# Side-chain edits in a minibinder against sarcosine oxidase subunit gamma

The target is sarcosine oxidase subunit gamma from Methylovirgula sp. 4M-Z18.

Target sequence: MTRSAAATCWSRSAHPTSSIQKELCCVSEMVKERSALALELRPGTFGKAAAEPGLIAVEITGVSLASVLAFKGREPDVAALVREKLGLDLPQAGKFVTDGAVSISWTGPGQWLVAIADMPAGRIEGHLGFLSGVAALSEQSDARGMVQLSGPRVRDVLAKGVMLDLHPRAFQTGDVAQTPIGGIGVQIAQIDDAPTYEISFARSFAGSIVHWLAESASEFGYRVDPARG

Starting binder sequence: HHGRGHYRRNYRGWNRRDRRNFILWKMDRMEELLRMIMNLVKKAKNGKESPEEVAEQIEDILEVMVDNLEELIRFLEDQ

Predicted structure:
Amino acid sequence: MTRSAAATCWSRSAHPTSSIQKELCCVSEMVKERSALALELRPGTFGKAAAEPGLIAVEITGVSLASVLAFKGREPDVAALVREKLGLDLPQAGKFVTDGAVSISWTGPGQWLVAIADMPAGRIEGHLGFLSGVAALSEQSDARGMVQLSGPRVRDVLAKGVMLDLHPRAFQTGDVAQTPIGGIGVQIAQIDDAPTYEISFARSFAGSIVHWLAESASEFGYRVDPARG
Amino acid sequence: HHGRGHYRRNYRGWNRRDRRNFILWKMDRMEELLRMIMNLVKKAKNGKESPEEVAEQIEDILEVMVDNLEELIRFLEDQ
Repeated sequence: MTRSAAATCWSRSAHPTSSIQKELCCVSEMVKERSALALELRPGTFGKAAAEPGLIAVEITGVSLASVLAFKGREPDVAALVREKLGLDLPQAGKFVTDGAVSISWTGPGQWLVAIADMPAGRIEGHLGFLSGVAALSEQSDARGMVQLSGPRVRDVLAKGVMLDLHPRAFQTGDVAQTPIGGIGVQIAQIDDAPTYEISFARSFAGSIVHWLAESASEFGYRVDPARG
Repeated sequence: HHGRGHYRRNYRGWNRRDRRNFILWKMDRMEELLRMIMNLVKKAKNGKESPEEVAEQIEDILEVMVDNLEELIRFLEDQ
């Protein structure tokens, strides 16, 4: 079945010439030309006025995503093929690996999310076709939104909703987890020691994520920079 | 949530919205797994994979689906 973002734009043709149809056509055009967060996370400065924002948010675009599930007993074959074809070792539990263009995040036993920068949408399943027979694949590129969060108060903001301990002793650069933020299922990864966190989530939750972020970061002030692809 | 992180809260303090979002999160995972199954069935239908191999592969995905549903059931029983 189609991705939730694409599916939510269309209804049966009950009113093909109504103002609702015109609105649906406009939304479809916006979705086709816009990122997951284009309507929700617009550049600007928000919340408490301060010389330095407590948090900086940047939408990440231009990334293709596929989930990978190794068949029983085939994880060593997946590891060998990934090393041969992508040049990366599969990450250990709770870790991700990256060479800058390709990232592989552990999402559960025998399960990973592969991210590839600068790949046209709809191509990643074919690109990972070398895994056919040893793993199941699912295209996720249009199903997810992605944002990076940083700034001097980023841990204070995340602590308001994240259900895991982000203290540096417990969560470090290279770590990834699947966890709720304010009830919303996300993947959270720490990508550097600043720290910078990368959050991904189902596209249908884009509004809820941005609302949570606004509520949680406003007391410190936050800035949204232009999306990066 | 494996690795170094651990839960800081449990589900009992969640409002209706948080509980609804958790259910939707687990159902999103179910849709993802079903899509994997649909892709495998297409391979068998198109002759790219034997039906016997595809059946075994689908069984592996079903095991993951059961695990996901068991988590959802435990969540609902805790309400």

All structures and binding effects described here are computed predictions, and none has been measured.

## Round 1: glycine 13 to lysine

Changing the binder's glycine 13 to lysine leaves predicted binding about the same. Neither residue makes a lasting contact with the target from this loop position, so the added charge appears to have no partner. The starting design remains the parent sequence, the best so far and the basis for the next edit.

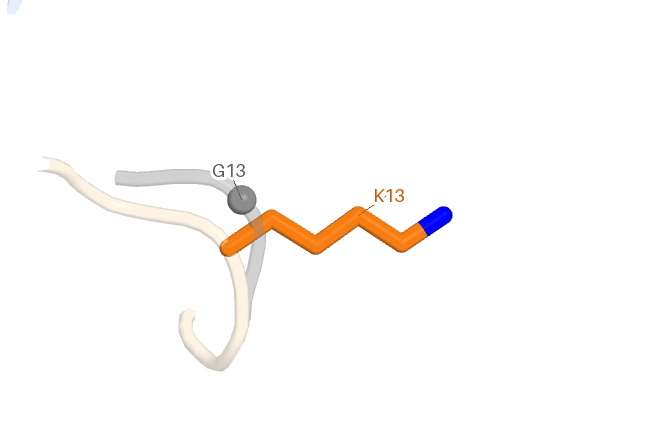
Glycine 13 to lysine, with the old residue gray and the new orange; no target residue, which would be blue, is near enough to draw. Dashes in these pictures mark polar contacts in a single prediction; the text counts only contacts that most of the models share.

## Round 2: leucine 24 to glutamate and isoleucine 61 to valine

With leucine 24 changed to glutamate in the first helix and isoleucine 61 to valine in the second, predicted affinity rises. Glu24 lies against target Phe205, as the leucine does, while the shorter Val61 only grazes target Ala136, where the isoleucine packs.

The binder also shifts. Its Asp18 meets target Gly182, and its Asn21 and Arg35 hydrogen-bond to the backbones of target Gly182 and Glu139, respectively, while its Trp25 leaves target Gln178 and Thr179. The gain may come from this reseating, but neither edit can be credited alone. Both enter the parent sequence.

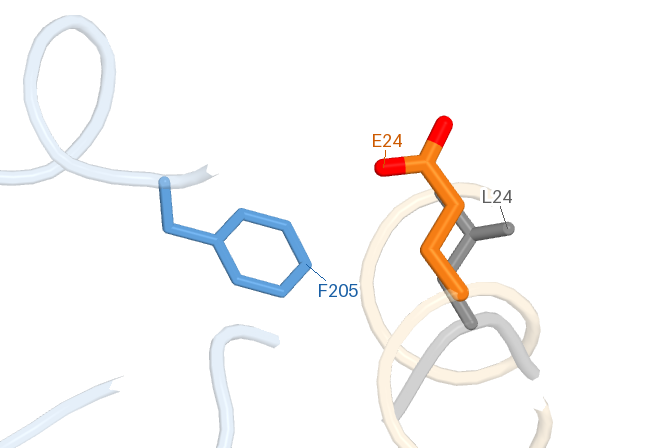
Leucine 24 to glutamate, beside target Phe205.

## Round 3: leucine 40 to methionine

The edit of leucine 40 to methionine, in the first helix, underperforms in silico and is dropped. Leucine rests against target Phe71, and methionine keeps that contact while also reaching Ala136. Binder Trp25 regains target Thr179, and binder Glu49 hydrogen-bonds to target Ser132. These added contacts do not explain the loss, although the flexible methionine may fit less well than a branched leucine.

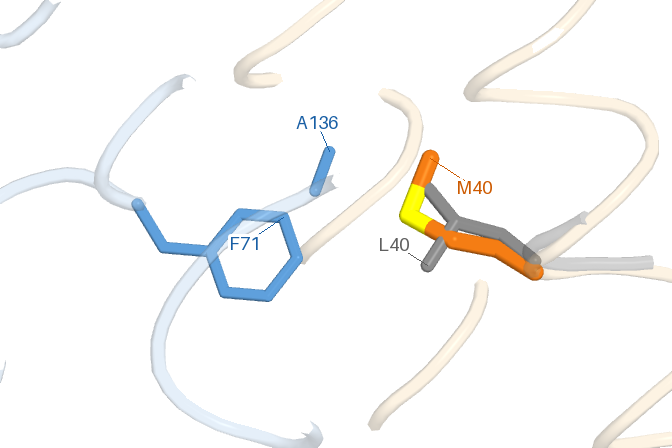
Leucine 40 to methionine, with target Phe71 and Ala136.

## Round 4: histidine 6 to isoleucine

Computed binding holds level when histidine 6 is changed to isoleucine. This loop histidine only brushes target Met163, Leu164, Gln178 and Thr179, and isoleucine finds no stable contact, suggesting that those touches contribute little. The parent sequence stands.

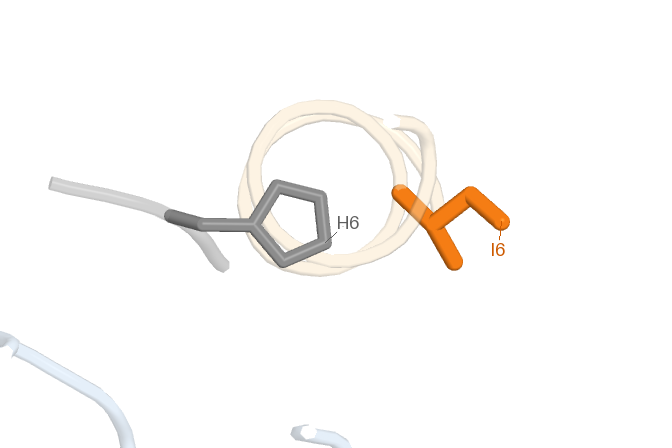
Histidine 6 to isoleucine, with the old binder overlaid on the new pose and no target residue close enough to draw.

## Round 5: tyrosine 7 to phenylalanine and glutamate 24 to valine

Pairing tyrosine 7 to phenylalanine with glutamate 24 to valine gives a near tie in the prediction, and neither edit is kept. In the loop, Phe7 retains the tyrosine's contact with target Pro180 but loses Thr179. Val24 sits against target Phe205, as glutamate and leucine do, so this contact seems not to require a charge.

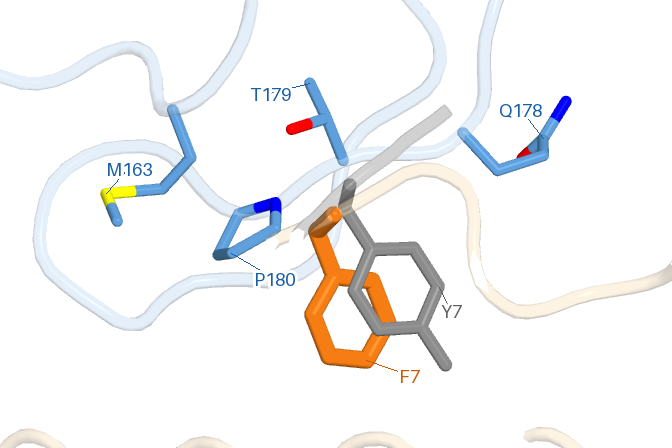
Tyrosine 7 to phenylalanine, with target Met163, Gln178, Thr179 and Pro180.

## Round 6: tyrosine 7 to aspartate and glutamate 32 to histidine

Predicted binding is weaker after changing tyrosine 7 to aspartate and glutamate 32 to histidine. Asp7 gives up the loop's packing against target Thr179 and Pro180. In the first helix, His32 still touches target Gln140 but lacks the glutamate's hydrogen bond to Ser67 and salt bridge to Arg144.

The pose shifts, and binder Asn21, Arg35 and Asn39 lose their hydrogen bonds to target Gly182, Glu139 and Glu125, respectively, although binder Trp14 and Trp25 gain some packing. Losing the carboxylate at position 32 is a plausible cause, but this round cannot separate the edits. Both are discarded.

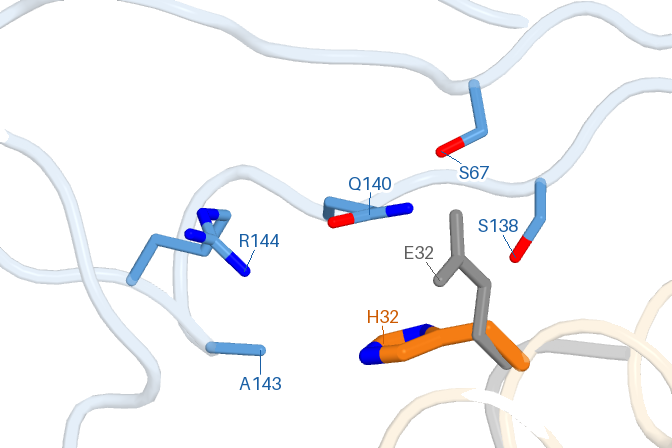
Glutamate 32 to histidine, among target Ser67, Ser138, Gln140, Ala143 and Arg144.

## Round 7: arginine 4 to methionine and phenylalanine 22 to glutamine

Together, arginine 4 to methionine and phenylalanine 22 to glutamine make little difference to predicted affinity. The loop loses a faint touch on target Trp106. In the first helix, Gln22 hydrogen-bonds to the backbone of target Gly183, as Phe22 does through its own backbone, so the ring looks dispensable. Binder Trp25 and Met36 gain packing while contacts with target Gly182 disappear. The parent sequence is retained.

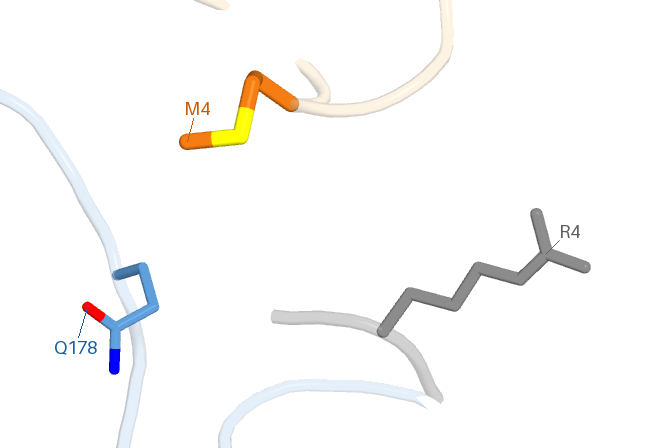
Arginine 4 to methionine near target Gln178, with the old binder overlaid on the new pose.

## Round 8: aspartate 28 to phenylalanine

Changing aspartate 28 to phenylalanine, in the first helix, yields a design that comes out ahead in the prediction. Aspartate packs only against target Ala202, whereas the ring also reaches Ala143 and Arg144. Binder Trp25 picks up target Thr179, and binder Met36 adds target Val68.

The alanine methyl groups and the long arginine side chain probably offer a better surface for an aromatic ring than for a short carboxylate, which is costly to remove from water. As the only edit in this round, Phe28 takes the credit, and it joins the parent sequence.

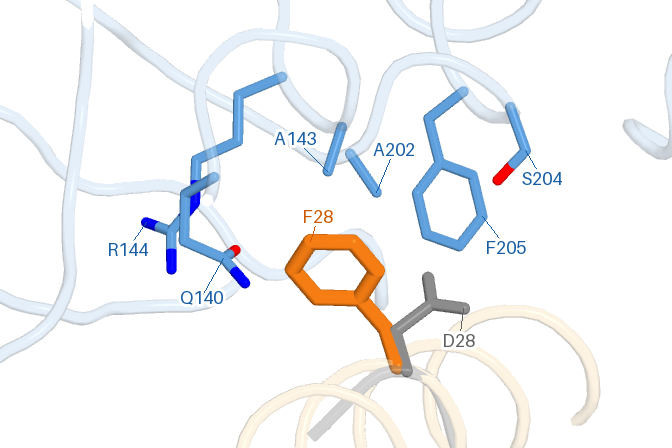
Aspartate 28 to phenylalanine, with target Gln140, Ala143, Arg144, Ala202, Ser204 and Phe205.

## Round 9: aspartate 60 to leucine

Computed binding goes down when aspartate 60, in the second helix, is changed to leucine. Aspartate lies against target Phe71 and Lys72 and hydrogen-bonds to the lysine's backbone, while leucine keeps only Phe71. A nonpolar side chain apparently suits the lysine's surroundings less well, despite a new hydrogen bond from binder Lys43 to the backbone of target Ser132. Asp60 stays.

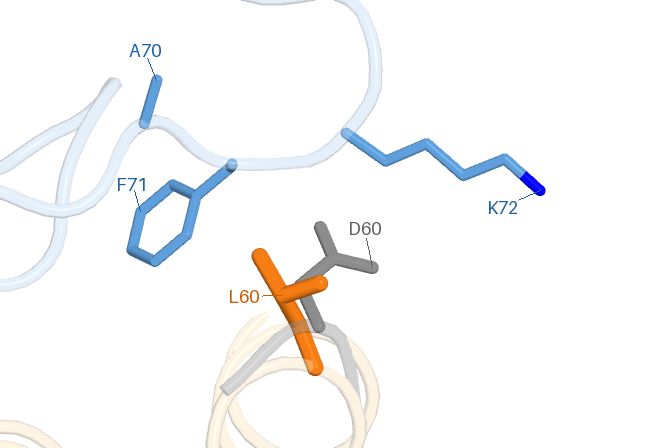
Aspartate 60 to leucine, beside target Ala70, Phe71 and Lys72.

## Round 10: glutamate 32 to serine

With glutamate 32 changed to serine, predicted affinity falls. Serine hydrogen-bonds to target Gln140, but the bonds to target Ser67 and Ser138 and the salt bridge to Arg144 are gone. Binder Asn21 also loses its bond to target Gly182. Serine and histidine both forfeit Ser67 and Arg144, which suggests that this site favors glutamate's reach and negative charge. The parent sequence keeps Glu32.

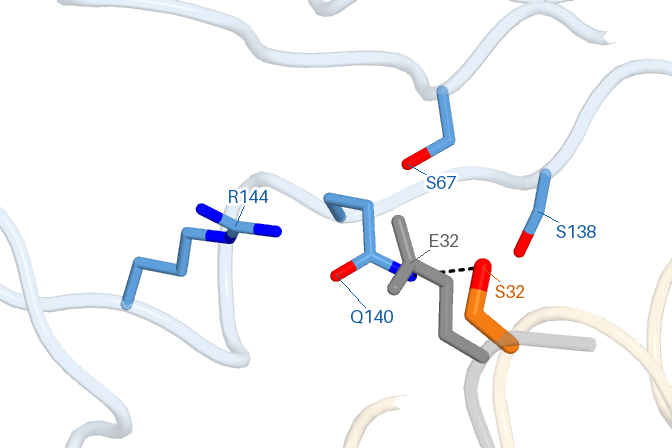
Glutamate 32 to serine, with target Ser67, Ser138, Gln140 and Arg144.

## Round 11: glycine 3 to tyrosine

The edit of glycine 3 to tyrosine performs on a par with the parent sequence in silico and is not adopted. Neither residue holds a contact with the target from this loop, so the extra aromatic surface seems to go unused.

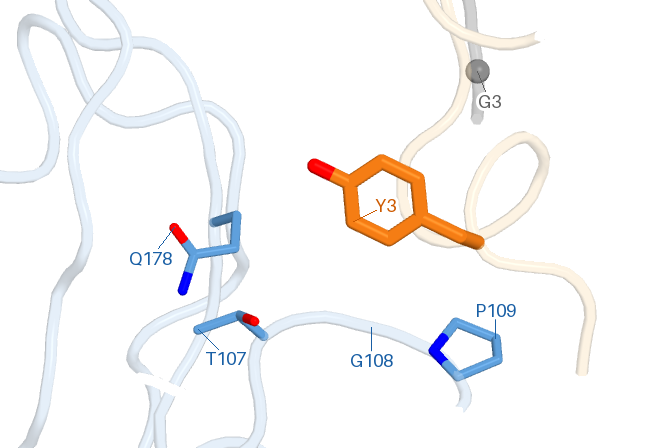
Glycine 3 to tyrosine, with target Thr107, Gly108, Pro109 and Gln178 and the old binder superimposed on the new pose.

## Round 12: tyrosine 7 to leucine

Predicted binding is essentially unchanged by the edit of tyrosine 7 to leucine. In the current parent sequence this loop tyrosine merely skims target Met163, and leucine has no persistent partner. The bond from binder Asn21 to target Gly182 vanishes at no evident cost. Tyr7 remains.

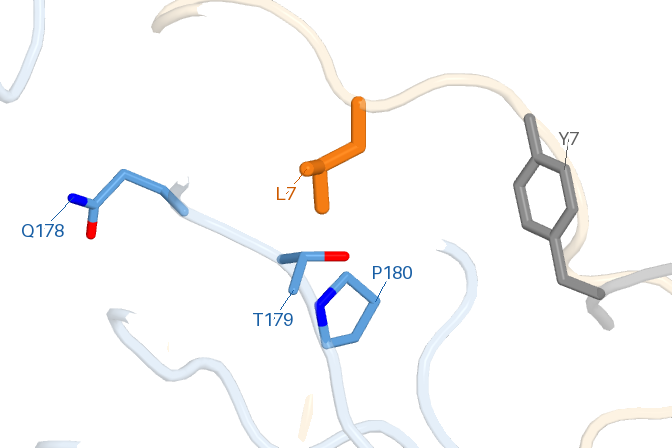
Tyrosine 7 to leucine, with target Gln178, Thr179 and Pro180 and the old binder overlaid on the new pose.

## Round 13: aspartate 18 to glycine

Changing aspartate 18 to glycine, in the first helix, leaves predicted affinity about where it is. Aspartate rests against target Gly182, while glycine only grazes Gly182 and Gly183. That packing thus appears to matter little, and the edit is not carried forward.

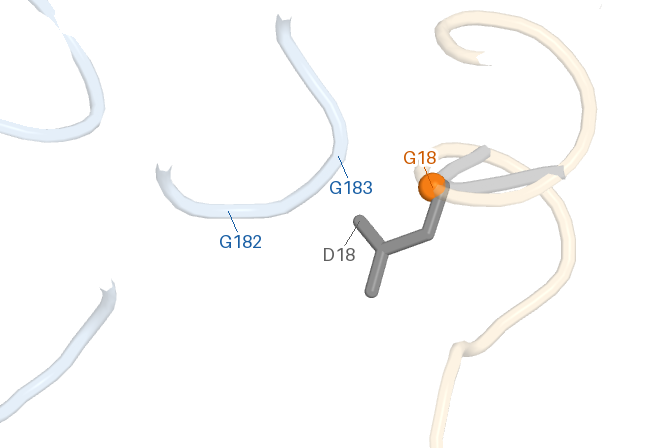
Aspartate 18 to glycine, beside target Gly182 and Gly183.

## Round 14: arginine 35 to aspartate

The design with arginine 35 changed to aspartate comes out about even in the prediction. From the first helix, arginine lightly touches target Leu137, Ser138 and Glu139, whereas aspartate packs against Ser138 and hydrogen-bonds to it. Meanwhile binder Glu32 loses its backbone hydrogen bond to that serine, and binder Met36 loses target Val68. Gains and losses may cancel, and the parent sequence stands.

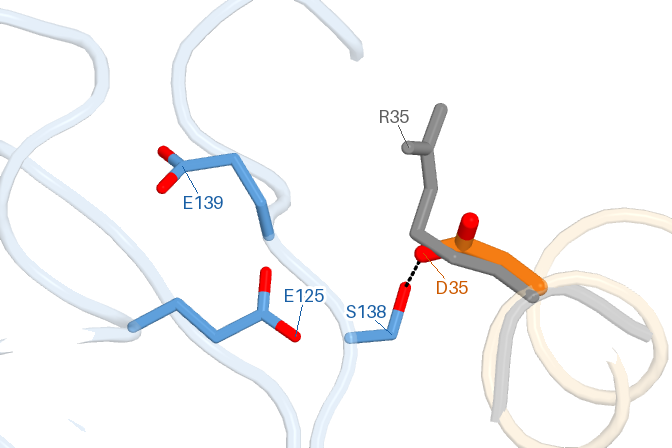
Arginine 35 to aspartate, with target Glu125, Ser138 and Glu139.

## Round 15: glycine 3 to tyrosine and phenylalanine 22 to methionine

Combining glycine 3 to tyrosine with phenylalanine 22 to methionine scarcely moves computed binding. Tyr3 again finds no partner, and Met22 has only a glancing contact with target Gly183 in place of the backbone hydrogen bond. Binder Asp18 and Asn21 lose target Gly182, and Asn21 also loses target Ile184, so this region appears tolerant. Neither edit is kept.

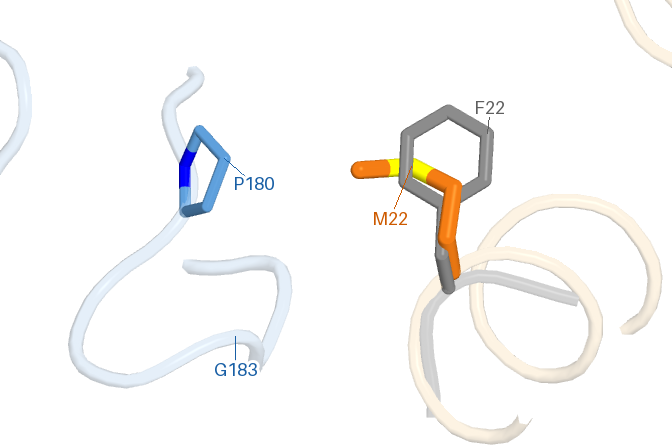
Phenylalanine 22 to methionine, near target Pro180 and Gly183.

## Round 16: histidine 1 to serine and tyrosine 7 to leucine

Predicted affinity stays similar with histidine 1 changed to serine and tyrosine 7 to leucine. Before and after these loop edits, position 1 has no lasting contact and position 7 just brushes target Met163. Elsewhere, binder Asp18 trades target Gly182 for Gly183, and binder Trp25 gains target Gln178, while binder Trp14 and Asn21 lose target Gly183 and Gly182, respectively. The parent sequence is unchanged.

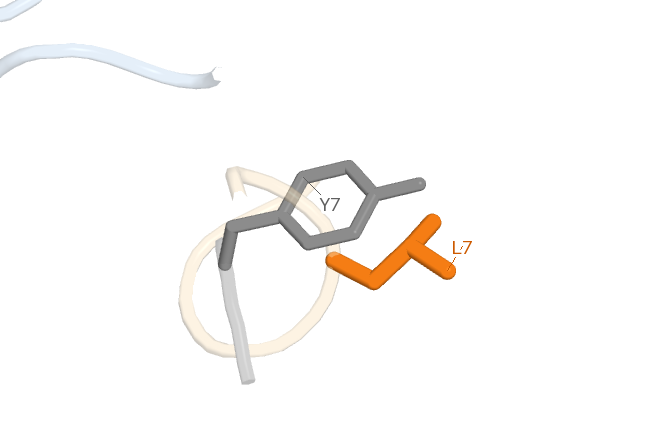
Tyrosine 7 to leucine, with the old binder superimposed on the new pose and no target residue near enough to draw.

## The resulting design

The best design is that of round 8, which outperforms the starting binder in silico. It carries leucine 24 to glutamate, aspartate 28 to phenylalanine and isoleucine 61 to valine, and its interface is predicted with confidence.

Final binder sequence: HHGRGHYRRNYRGWNRRDRRNFIEWKMFRMEELLRMIMNLVKKAKNGKESPEEVAEQIEDVLEVMVDNLEELIRFLEDQ

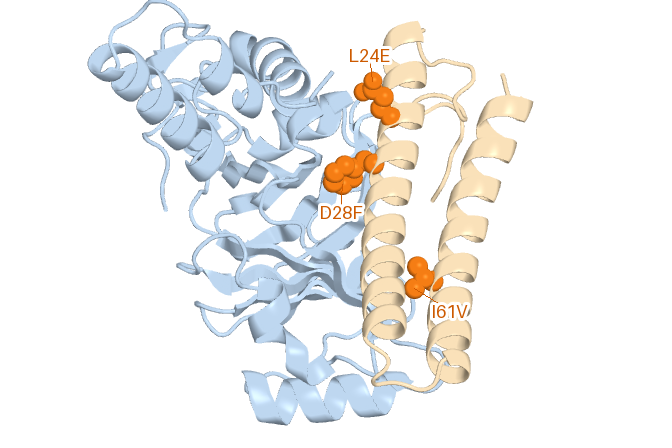
The whole final complex, with the target pale blue, the binder pale orange and the side chains that differ from the start as orange spheres.

## What the predictions favor against this target

The binder's first helix carries most of the modelled interface. The predictions favor phenylalanine over aspartate at position 28, against target Ala143, Arg144 and Ala202, and a long acidic side chain at position 32 to engage target Ser67 and Arg144. Around target Phe71 and Lys72, they favor leucine at binder position 40 and a hydrogen-bonding aspartate at position 60. Binder Glu24 and Val61 are supported only as a pair.

Other contacts are modelled but untested by edits. Binder Trp14 and Trp25 lay aromatic rings against target Pro180, and binder Met36 and Val64 supply nonpolar packing at target Leu69, which Val61 also meets in the final complex. Binder Arg29 and Asn39 hydrogen-bond to target Gln111 and Glu125, respectively.

The edits tried in the binder's N-terminal loop and at positions 18, 22 and 35 bring no predicted gain. The changes to avoid are removing the carboxylate at position 32, making position 60 nonpolar and placing methionine at position 40, where added contacts accompany weaker predicted binding.